Editing a minibinder against a NifU N-terminal domain protein

A phenylalanine stands out on one face of the NifU N-terminal domain-containing protein from Actinomycetota. It is the only aromatic residue at the site discussed here, and it shares the strands with leucines, threonines and asparagines, while the surrounding loops carry several acidic side chains.

The target sequence was: MDKLSIRIEETPNPNAHRYVLNRQVQEEAKGRFFAADDQPDEPLVLALVQVDGVTNVLLLPNSVTVNKDNERDWKAVDDATLAVIEDHFT

The starting design, a helical minibinder of 67 residues, was: DEEEALALLKKFAKEKGVSKEIALDMFRKIVRRAKERGDASDYKNIAQSVMNLIVEIREARKEEEKQ

Structure prediction before any mutation:
């Protein structure tokens, strides 16, 4: 089995990073959008929206786009987001 | 002006081939979150955030078409 690979890509929005995976995170081709107060049932999405400073998450089949509070630093958000994703796939 | 922002988002989603329902859902969720934080006054920035997300959805479709 290939090792989990996560590539962090910057977007035109400085408060949004895209995490491109070599794993399928959802089956639907169209995007699914979750804010922290949506109370999602799926374990991965629930963990992502609960990361400190995360305001919303967009899921695509092989990527997650995470938006953060304007004041939050990406280092902390990236570290937590990567940990959540890695934990989900191990 | 929330209604003007919604009208622009519907037009933008149609132009990009993305569901208007998805665009409206994203906008409403971001507005709801902003209201809960006391920041609900900037519908222009919210609309721009939704437009960026619409572009992300379209780009993912283009990657699938190449495969």
């Amino acid at each position: 089995m290939d090792k989990l690979s996560i590539r962090i890509e910057e977007t035109p929005n400085p408060n949004a990073h895209r995490y491109v995976l070599n794993r399928q995170v959802q089956e639907e081709a169209k995007g699914r959008f979750f804010a922290a107060d949506d109370q999602p049932d799926e374990p991965l999405v629930l963990a992502l929206v609960q990361v400190d400073g995360v305001t919303n998450v967009l899921l695509l089949p092989n990527s997650v786009t995470v938006n953060k509070d304007n004041e939050r630093d990406w280092k902390a958000v990236d570290d937590a987001t990567l940990a959540v994703i890695e934990d989900h796939f191990t | 002006d929330e209604e003007e922002a919604l009208a622009l988002l519907k037009k933008f989603a149609k132009e990009k081939g993305v569901s208007k329902e998805i665009a409206l859902d994203m906008f409403r969720k971001i507005v709801r979150r902003a209201k809960e934080r006391g920041d609900a006054s900037d519908y222009k920035n919210i609309a721009q955030s939704v437009m960026n997300l619409i572009v992300e959805i379209r780009e993912a479709r283009k990657e699938e078409e190449k495969q």

All structures and binding outcomes here were computed, and none was measured. In each round a script made one or two edits to the best design so far, which I call the reference. Edits always refer to the binder.

Round 1 combined Lys29Ile in helix 2 with Leu53Phe in helix 3. The starting design had no reliable placement on the target, so neither old residue had assignable contacts. Given these edits, predicted binding dropped. The more hydrophobic variant could not be placed either, which left the loss unexplained.

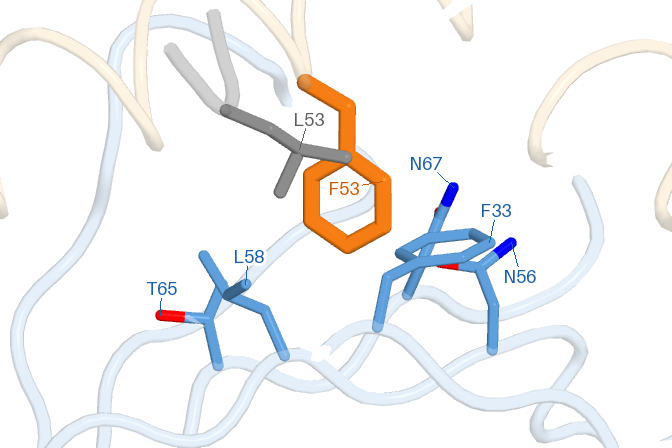
Leu53Phe near target Phe33, Asn56, Leu58, Thr65 and Asn67, with the old side chain gray, the new one orange and target residues blue. These views use one predicted model apiece and draw its polar contacts as dashes; the description keeps to bonds found in a majority of the models.

Round 2 tried Ile57Trp in helix 3, again with no known partners for the old residue. Modelled binding came out weaker than for the reference. Tryptophan needs much more room than isoleucine, but without a dependable pose I could not tell whether crowding was responsible.

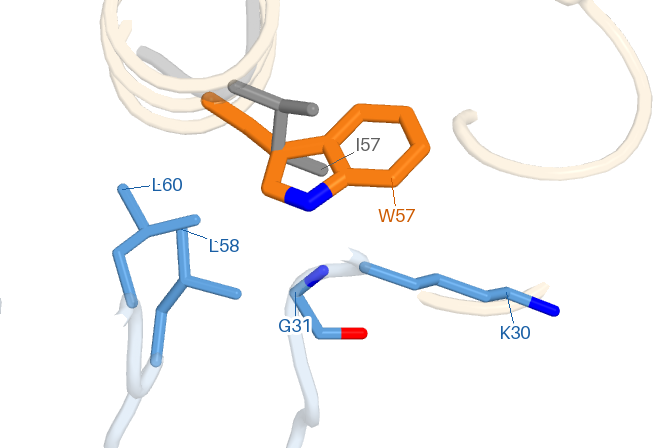
Ile57Trp with target Lys30, Gly31, Leu58 and Leu60.

Round 3 paired Met26Ile in helix 2 with Glu56Gly in helix 3, where the original contacts were equally uncertain. The variant showed a loss in predicted affinity. Its placement remained unresolved. Glycine tends to destabilize helices and may have contributed, but the edits were not tested separately.

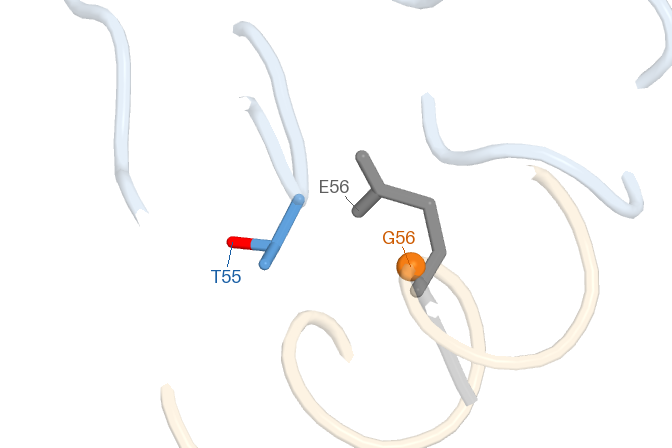
Glu56Gly with target Thr55, the old binder laid onto the new pose.

Round 4 made Asp25Glu in helix 2, lengthening an acidic side chain that had no established partner. Relative to the reference, this made the computed interaction weaker. There were no trustworthy contacts to explain why.

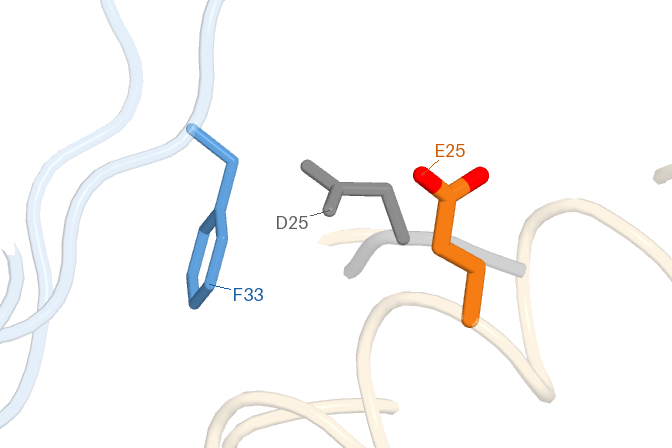
Asp25Glu with target Phe33.

Round 5 exchanged basic residues in helix 2 through Lys29Arg and Arg32Lys, with their contacts still unknown. Predicted binding fell, and no clear pose emerged. Net charge was unchanged, so side-chain shape or hydrogen-bonding geometry may have mattered at either position.

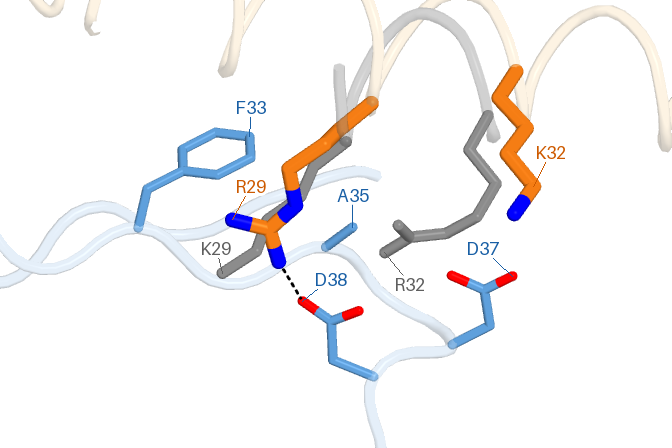
Lys29Arg and Arg32Lys with target Phe33, Ala35, Asp37 and Asp38.

Round 6 introduced Met26Phe in helix 2 and Ala60Met in helix 3, neither replacing a residue with defined contacts. Binding was expected to be weaker than for the reference. The extra hydrophobic bulk did not settle the binder onto the target, and the cause of the loss stayed open.

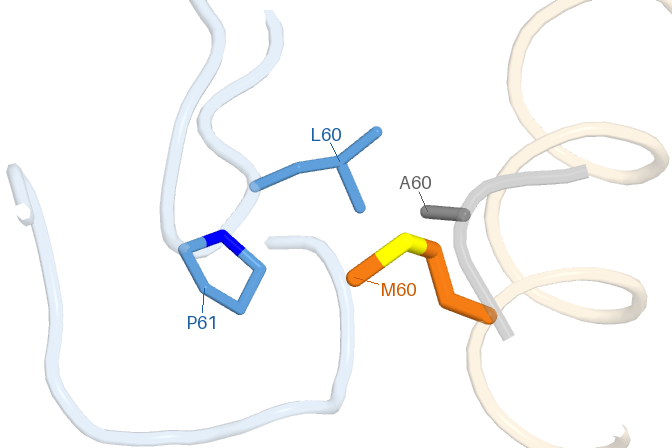
Ala60Met with target Leu60 and Pro61.

Round 7 repeated Arg32Lys, now with Ser49Arg in helix 3, on the same unplaced reference. The calculation gave a loss in affinity and another uncertain pose. Arg32Lys had appeared in two losing variants, but never alone, so it could not take the blame.

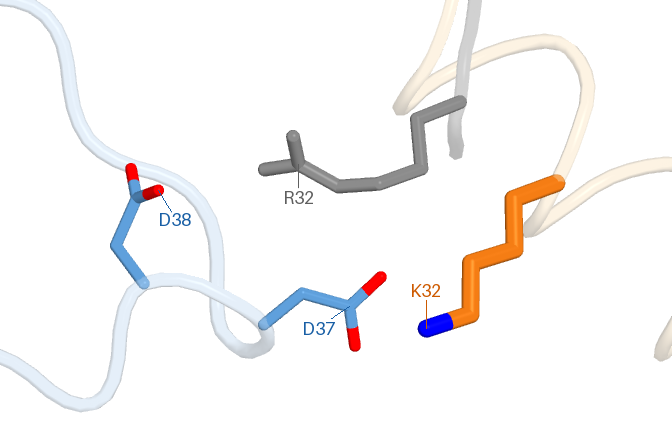
Arg32Lys with target Asp37 and Asp38.

Round 8 put Ser49Leu and Leu53Tyr into helix 3, about a turn apart, where the old contacts were undefined. The modelled interaction became neither stronger nor weaker, and the starting design remained the reference. A tie between two designs that could not be placed said little about either position.

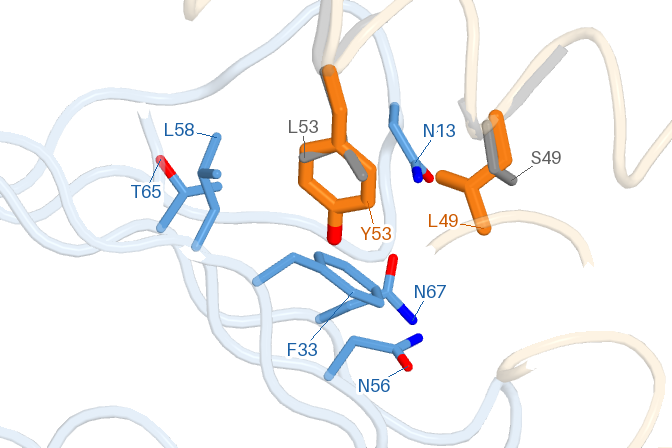
Leu53Tyr and Ser49Leu with target Asn13, Phe33, Asn56, Leu58, Thr65 and Asn67.

Round 9 made Glu56Gln in helix 3, replacing a glutamate of unknown contacts with its neutral amide counterpart. Predicted binding rose, and this variant became the reference. The binder now had a credible pose, in which Gln56 lay against target Thr65 and hydrogen-bonded to it. Glutamine keeps the reach of glutamate, can donate as well as accept hydrogen bonds, and costs less to remove from water. That probably suited a spot against an uncharged strand residue. The glycine of round 3 had also removed the charge, but offered no side chain in its place.

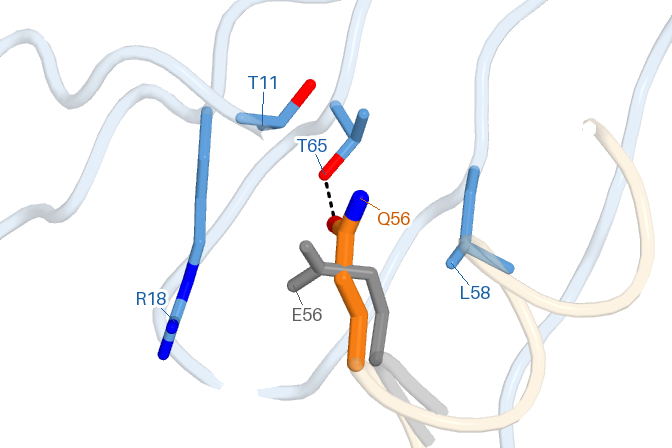
Glu56Gln with target Thr11, Arg18, Leu58 and Thr65.

Round 10 tried Ser49Phe in helix 3, where the serine only grazed target Asn13. Computed binding came out weaker than for the reference, and the pose became unreliable again. A large ring plausibly fitted poorly beside that polar loop. The earlier loss with arginine agreed with this reading, while leucine had tied, though both came with another edit and before there was a clear pose to disturb.

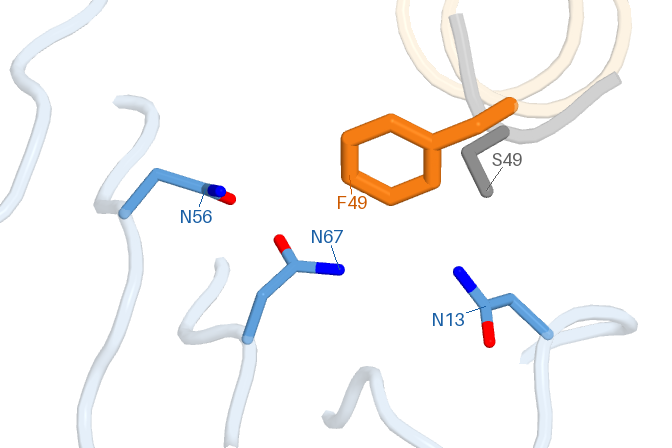
Ser49Phe with target Asn13, Asn56 and Asn67.

Round 11 combined Arg33Val in helix 2 with Asn45Gln in helix 3. Arg33 had rested on target Thr55 and formed a salt bridge with target Asp69, whereas Asn45 had no persistent contact. The variant showed a large gain in predicted affinity, and both edits were carried forward.

Val33 kept the contact with target Thr55, and Gln45 stayed unengaged. Elsewhere, binder Glu36 settled against target Asp37, binder Arg37 hydrogen-bonded to the backbone of target Val54, and binder Ser49 hydrogen-bonded to target Asn13. My inference is that compact valine let the helices seat better, which outweighed the lost salt bridge, although a contribution from Gln45 could not be excluded.

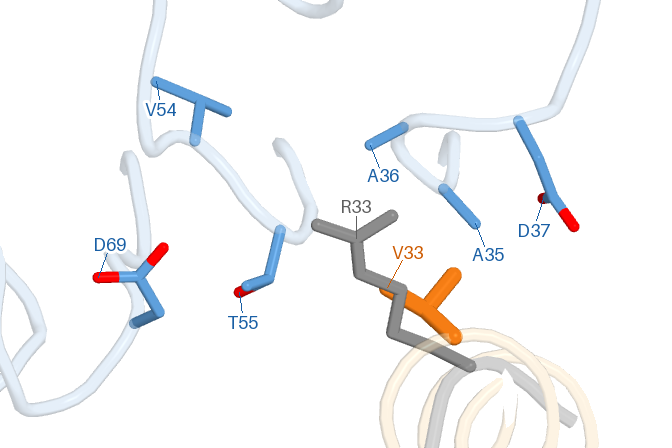
Arg33Val with target Ala35, Ala36, Asp37, Val54, Thr55 and Asp69.

Round 12 reversed two charges with Glu36Lys in helix 2 and Asp39Lys in the following loop. Glu36 had sat against target Asp37, putting like charges together, and Asp39 had no regular partner. The edits made the modelled interaction stronger, and both joined the reference. Lys36 formed a salt bridge with target Asp37, Lys39 did the same with target Glu71, and binder Arg37 came into contact with target Asp69. Better charge matching with these acidic loops was the likely reason, with the share of each lysine unknown.

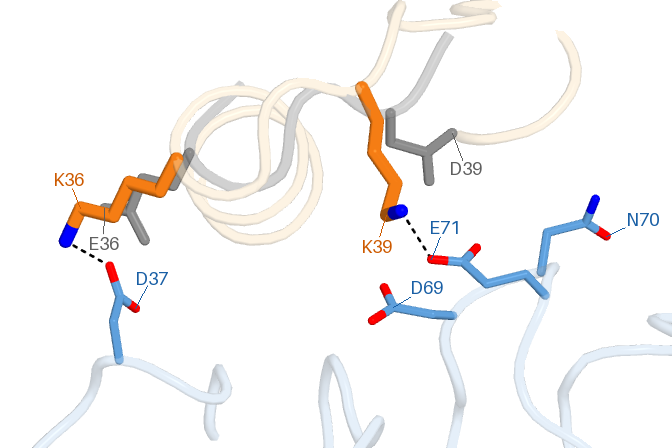
Glu36Lys and Asp39Lys with target Asp37, Asp69, Asn70 and Glu71.

Round 13 tried Lys29Tyr in helix 2 with Lys39Arg in the loop. Lys29 had lain across target Phe33 and Ala35 while pairing with target Asp38, and Lys39 had its salt bridge to target Glu71. Predicted binding dropped sharply, and the variant could no longer be placed with confidence. Lysine offers a flexible hydrocarbon stem with a charged tip, which may have suited position 29 particularly well. Variants with isoleucine or arginine there had also lost, but all three carried a second edit, so this remained a suspicion.

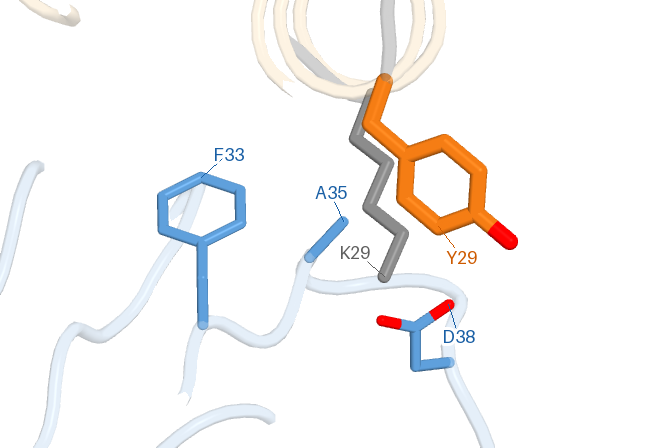
Lys29Tyr with target Phe33, Ala35 and Asp38, the variant laid onto the earlier design's pose.

Round 14 made Ala60Leu and Arg61Ala toward the end of helix 3. Ala60 had touched target Leu60, and Arg61 had just brushed target Ala29. Computed binding came out about equal to the reference, so the edits were not kept. The new leucine reached target Ala29, Lys30, Leu60 and Pro61, while Ala61 had no lasting contact. Binder Ile30 met target Asn56 and binder Ser49 hydrogen-bonded to target Asn67, but binder Lys29 lost its salt bridge to target Asp38. The gains and losses may have cancelled.

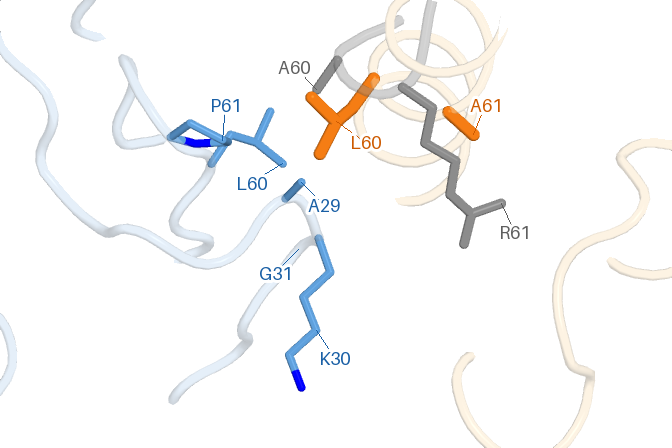
Ala60Leu and Arg61Ala with target Ala29, Lys30, Gly31, Leu60 and Pro61.

Round 15 introduced Val55Arg and Arg58His in helix 3, where neither old residue consistently touched the target. The result was a gain in predicted affinity, and the variant became the reference. The new side chains did not engage the target either. However, binder Ile30 gained contact with target Asn56, binder Val33 met target Ala36, and binder Ser49 hydrogen-bonded to target Asn67. An indirect adjustment of the helices was possible, but contacts at the edited positions did not explain the gain.

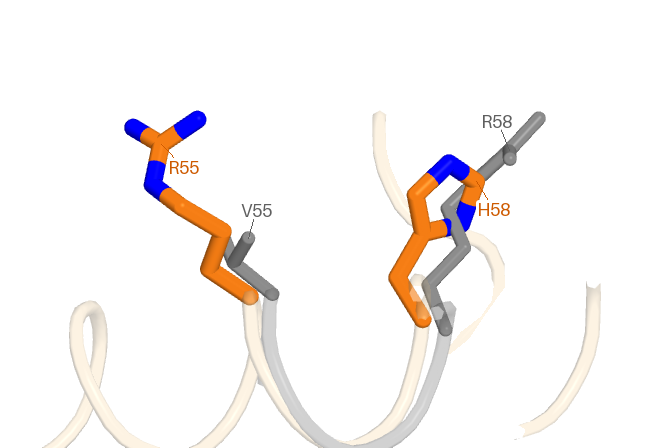
Val55Arg and Arg58His, with no target residue close enough to be drawn.

Round 16 paired Asp25Glu in helix 2 with Ser49Ala in helix 3. Asp25 had no stable partner, while Ser49 hydrogen-bonded to target Asn13 and Asn67. The modelled interaction was neither stronger nor weaker, and the reference stood. Glu25 remained unengaged, Ala49 only skimmed those asparagines, and binder Arg32 moved against target Asp37. The serine's hydrogen bonds were perhaps worth little more than bonds to water, or their loss was offset by the new contact or by alanine's preference for helices.

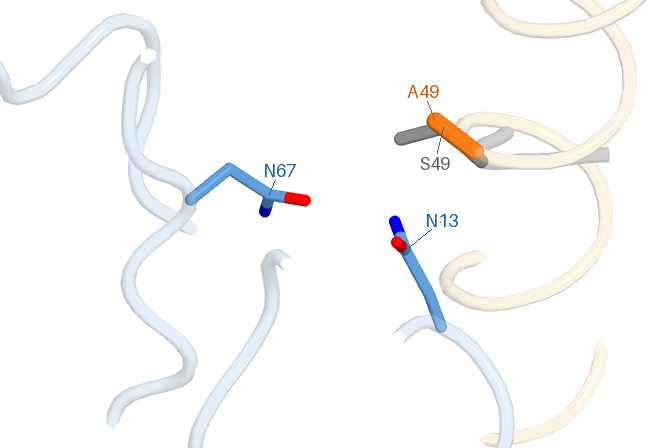
Ser49Ala with target Asn13 and Asn67.

Round 17 tested Asn52Asp in helix 3. The asparagine had hydrogen-bonded to target Thr11 and leaned on target Asn13. Predicted binding stayed about level, and the edit was not retained. Asp52 made only glancing contact with target Thr11 and Pro12, which suggested that the original interactions with this loop contributed little overall.

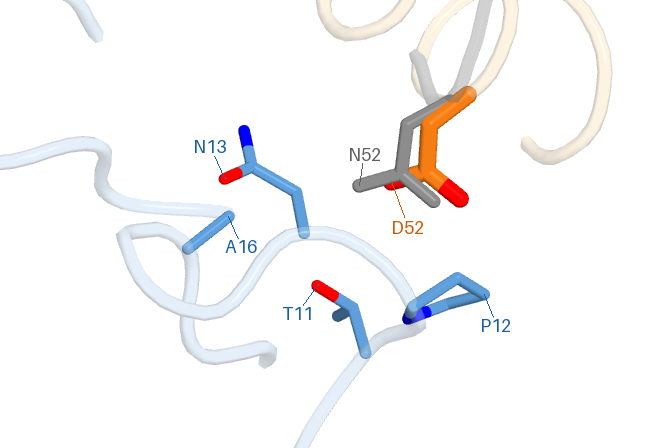
Asn52Asp with target Thr11, Pro12, Asn13 and Ala16.

Round 18 combined Asn52Asp with Gln48Gly, also in helix 3. Asn52 had the same contacts as before, and Gln48 had none that persisted. Binding was again expected to be about equal to the reference, which stayed in place. Gly48 found no partner, Asp52 hardly reached target Thr11 and Pro12, and binder Ser49 lost its hydrogen bonds to target Asn13 and Asn67. This was further evidence that these polar contacts were dispensable in the model.

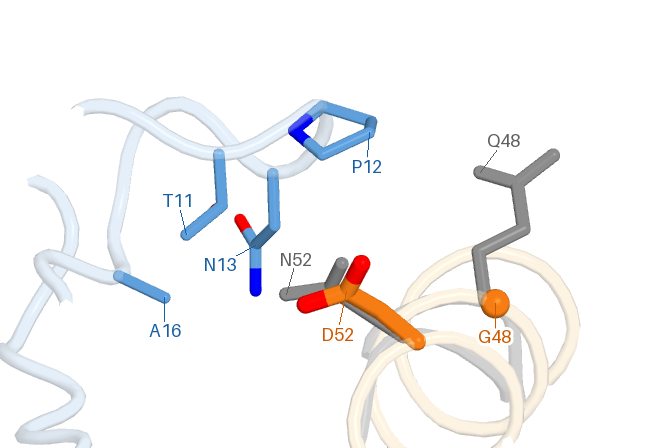
Asn52Asp and Gln48Gly with target Thr11, Pro12, Asn13 and Ala16.

The best design overall came from round 15 and carried Arg33Val, Glu36Lys, Asp39Lys, Asn45Gln, Val55Arg, Glu56Gln and Arg58His. It had a confidently modelled interface and far better predicted binding than the start.

Its sequence was: DEEEALALLKKFAKEKGVSKEIALDMFRKIVRVAKKRGKASDYKQIAQSVMNLIRQIHEARKEEEKQ

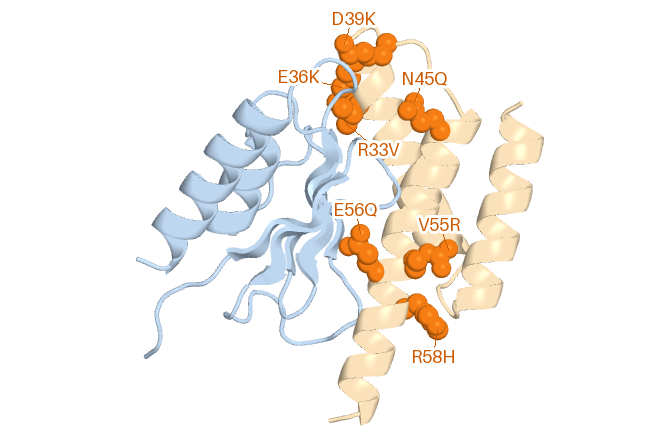
The whole final complex, with the target pale blue, the binder pale orange and side chains that differ from the start as orange spheres.

For this target, the predictions favored a binder that covered the strands with moderately sized nonpolar side chains. Binder Met26, Ile30, Leu53 and the lysine at 29 gathered around target Phe33. Binder Leu53 and Ile57 covered target Leu58, binder Ala60 met target Leu60, and a compact valine at binder position 33 fitted against target Thr55 and Ala36. Beside target Thr65, the preference was for neutral glutamine at binder position 56, the only gain traced to a single edit.

Along the acidic loops, the predictions favored positive charge. Binder Arg32 paired with target Asp37 and Asp38, and binder Lys36, Arg37 and Lys39 paired with target Asp37, Asp69 and Glu71, respectively. Hydrogen bonds from binder positions 49 and 52 appeared optional, with a small serine or alanine sufficient at 49. The binder choices to avoid were glutamate at 56, phenylalanine at 49 and probably an acid facing target Asp37. On thinner evidence, from paired edits or uncertain poses, the predictions also argued against replacing binder Lys29 or adding aromatic bulk at positions 26 and 57.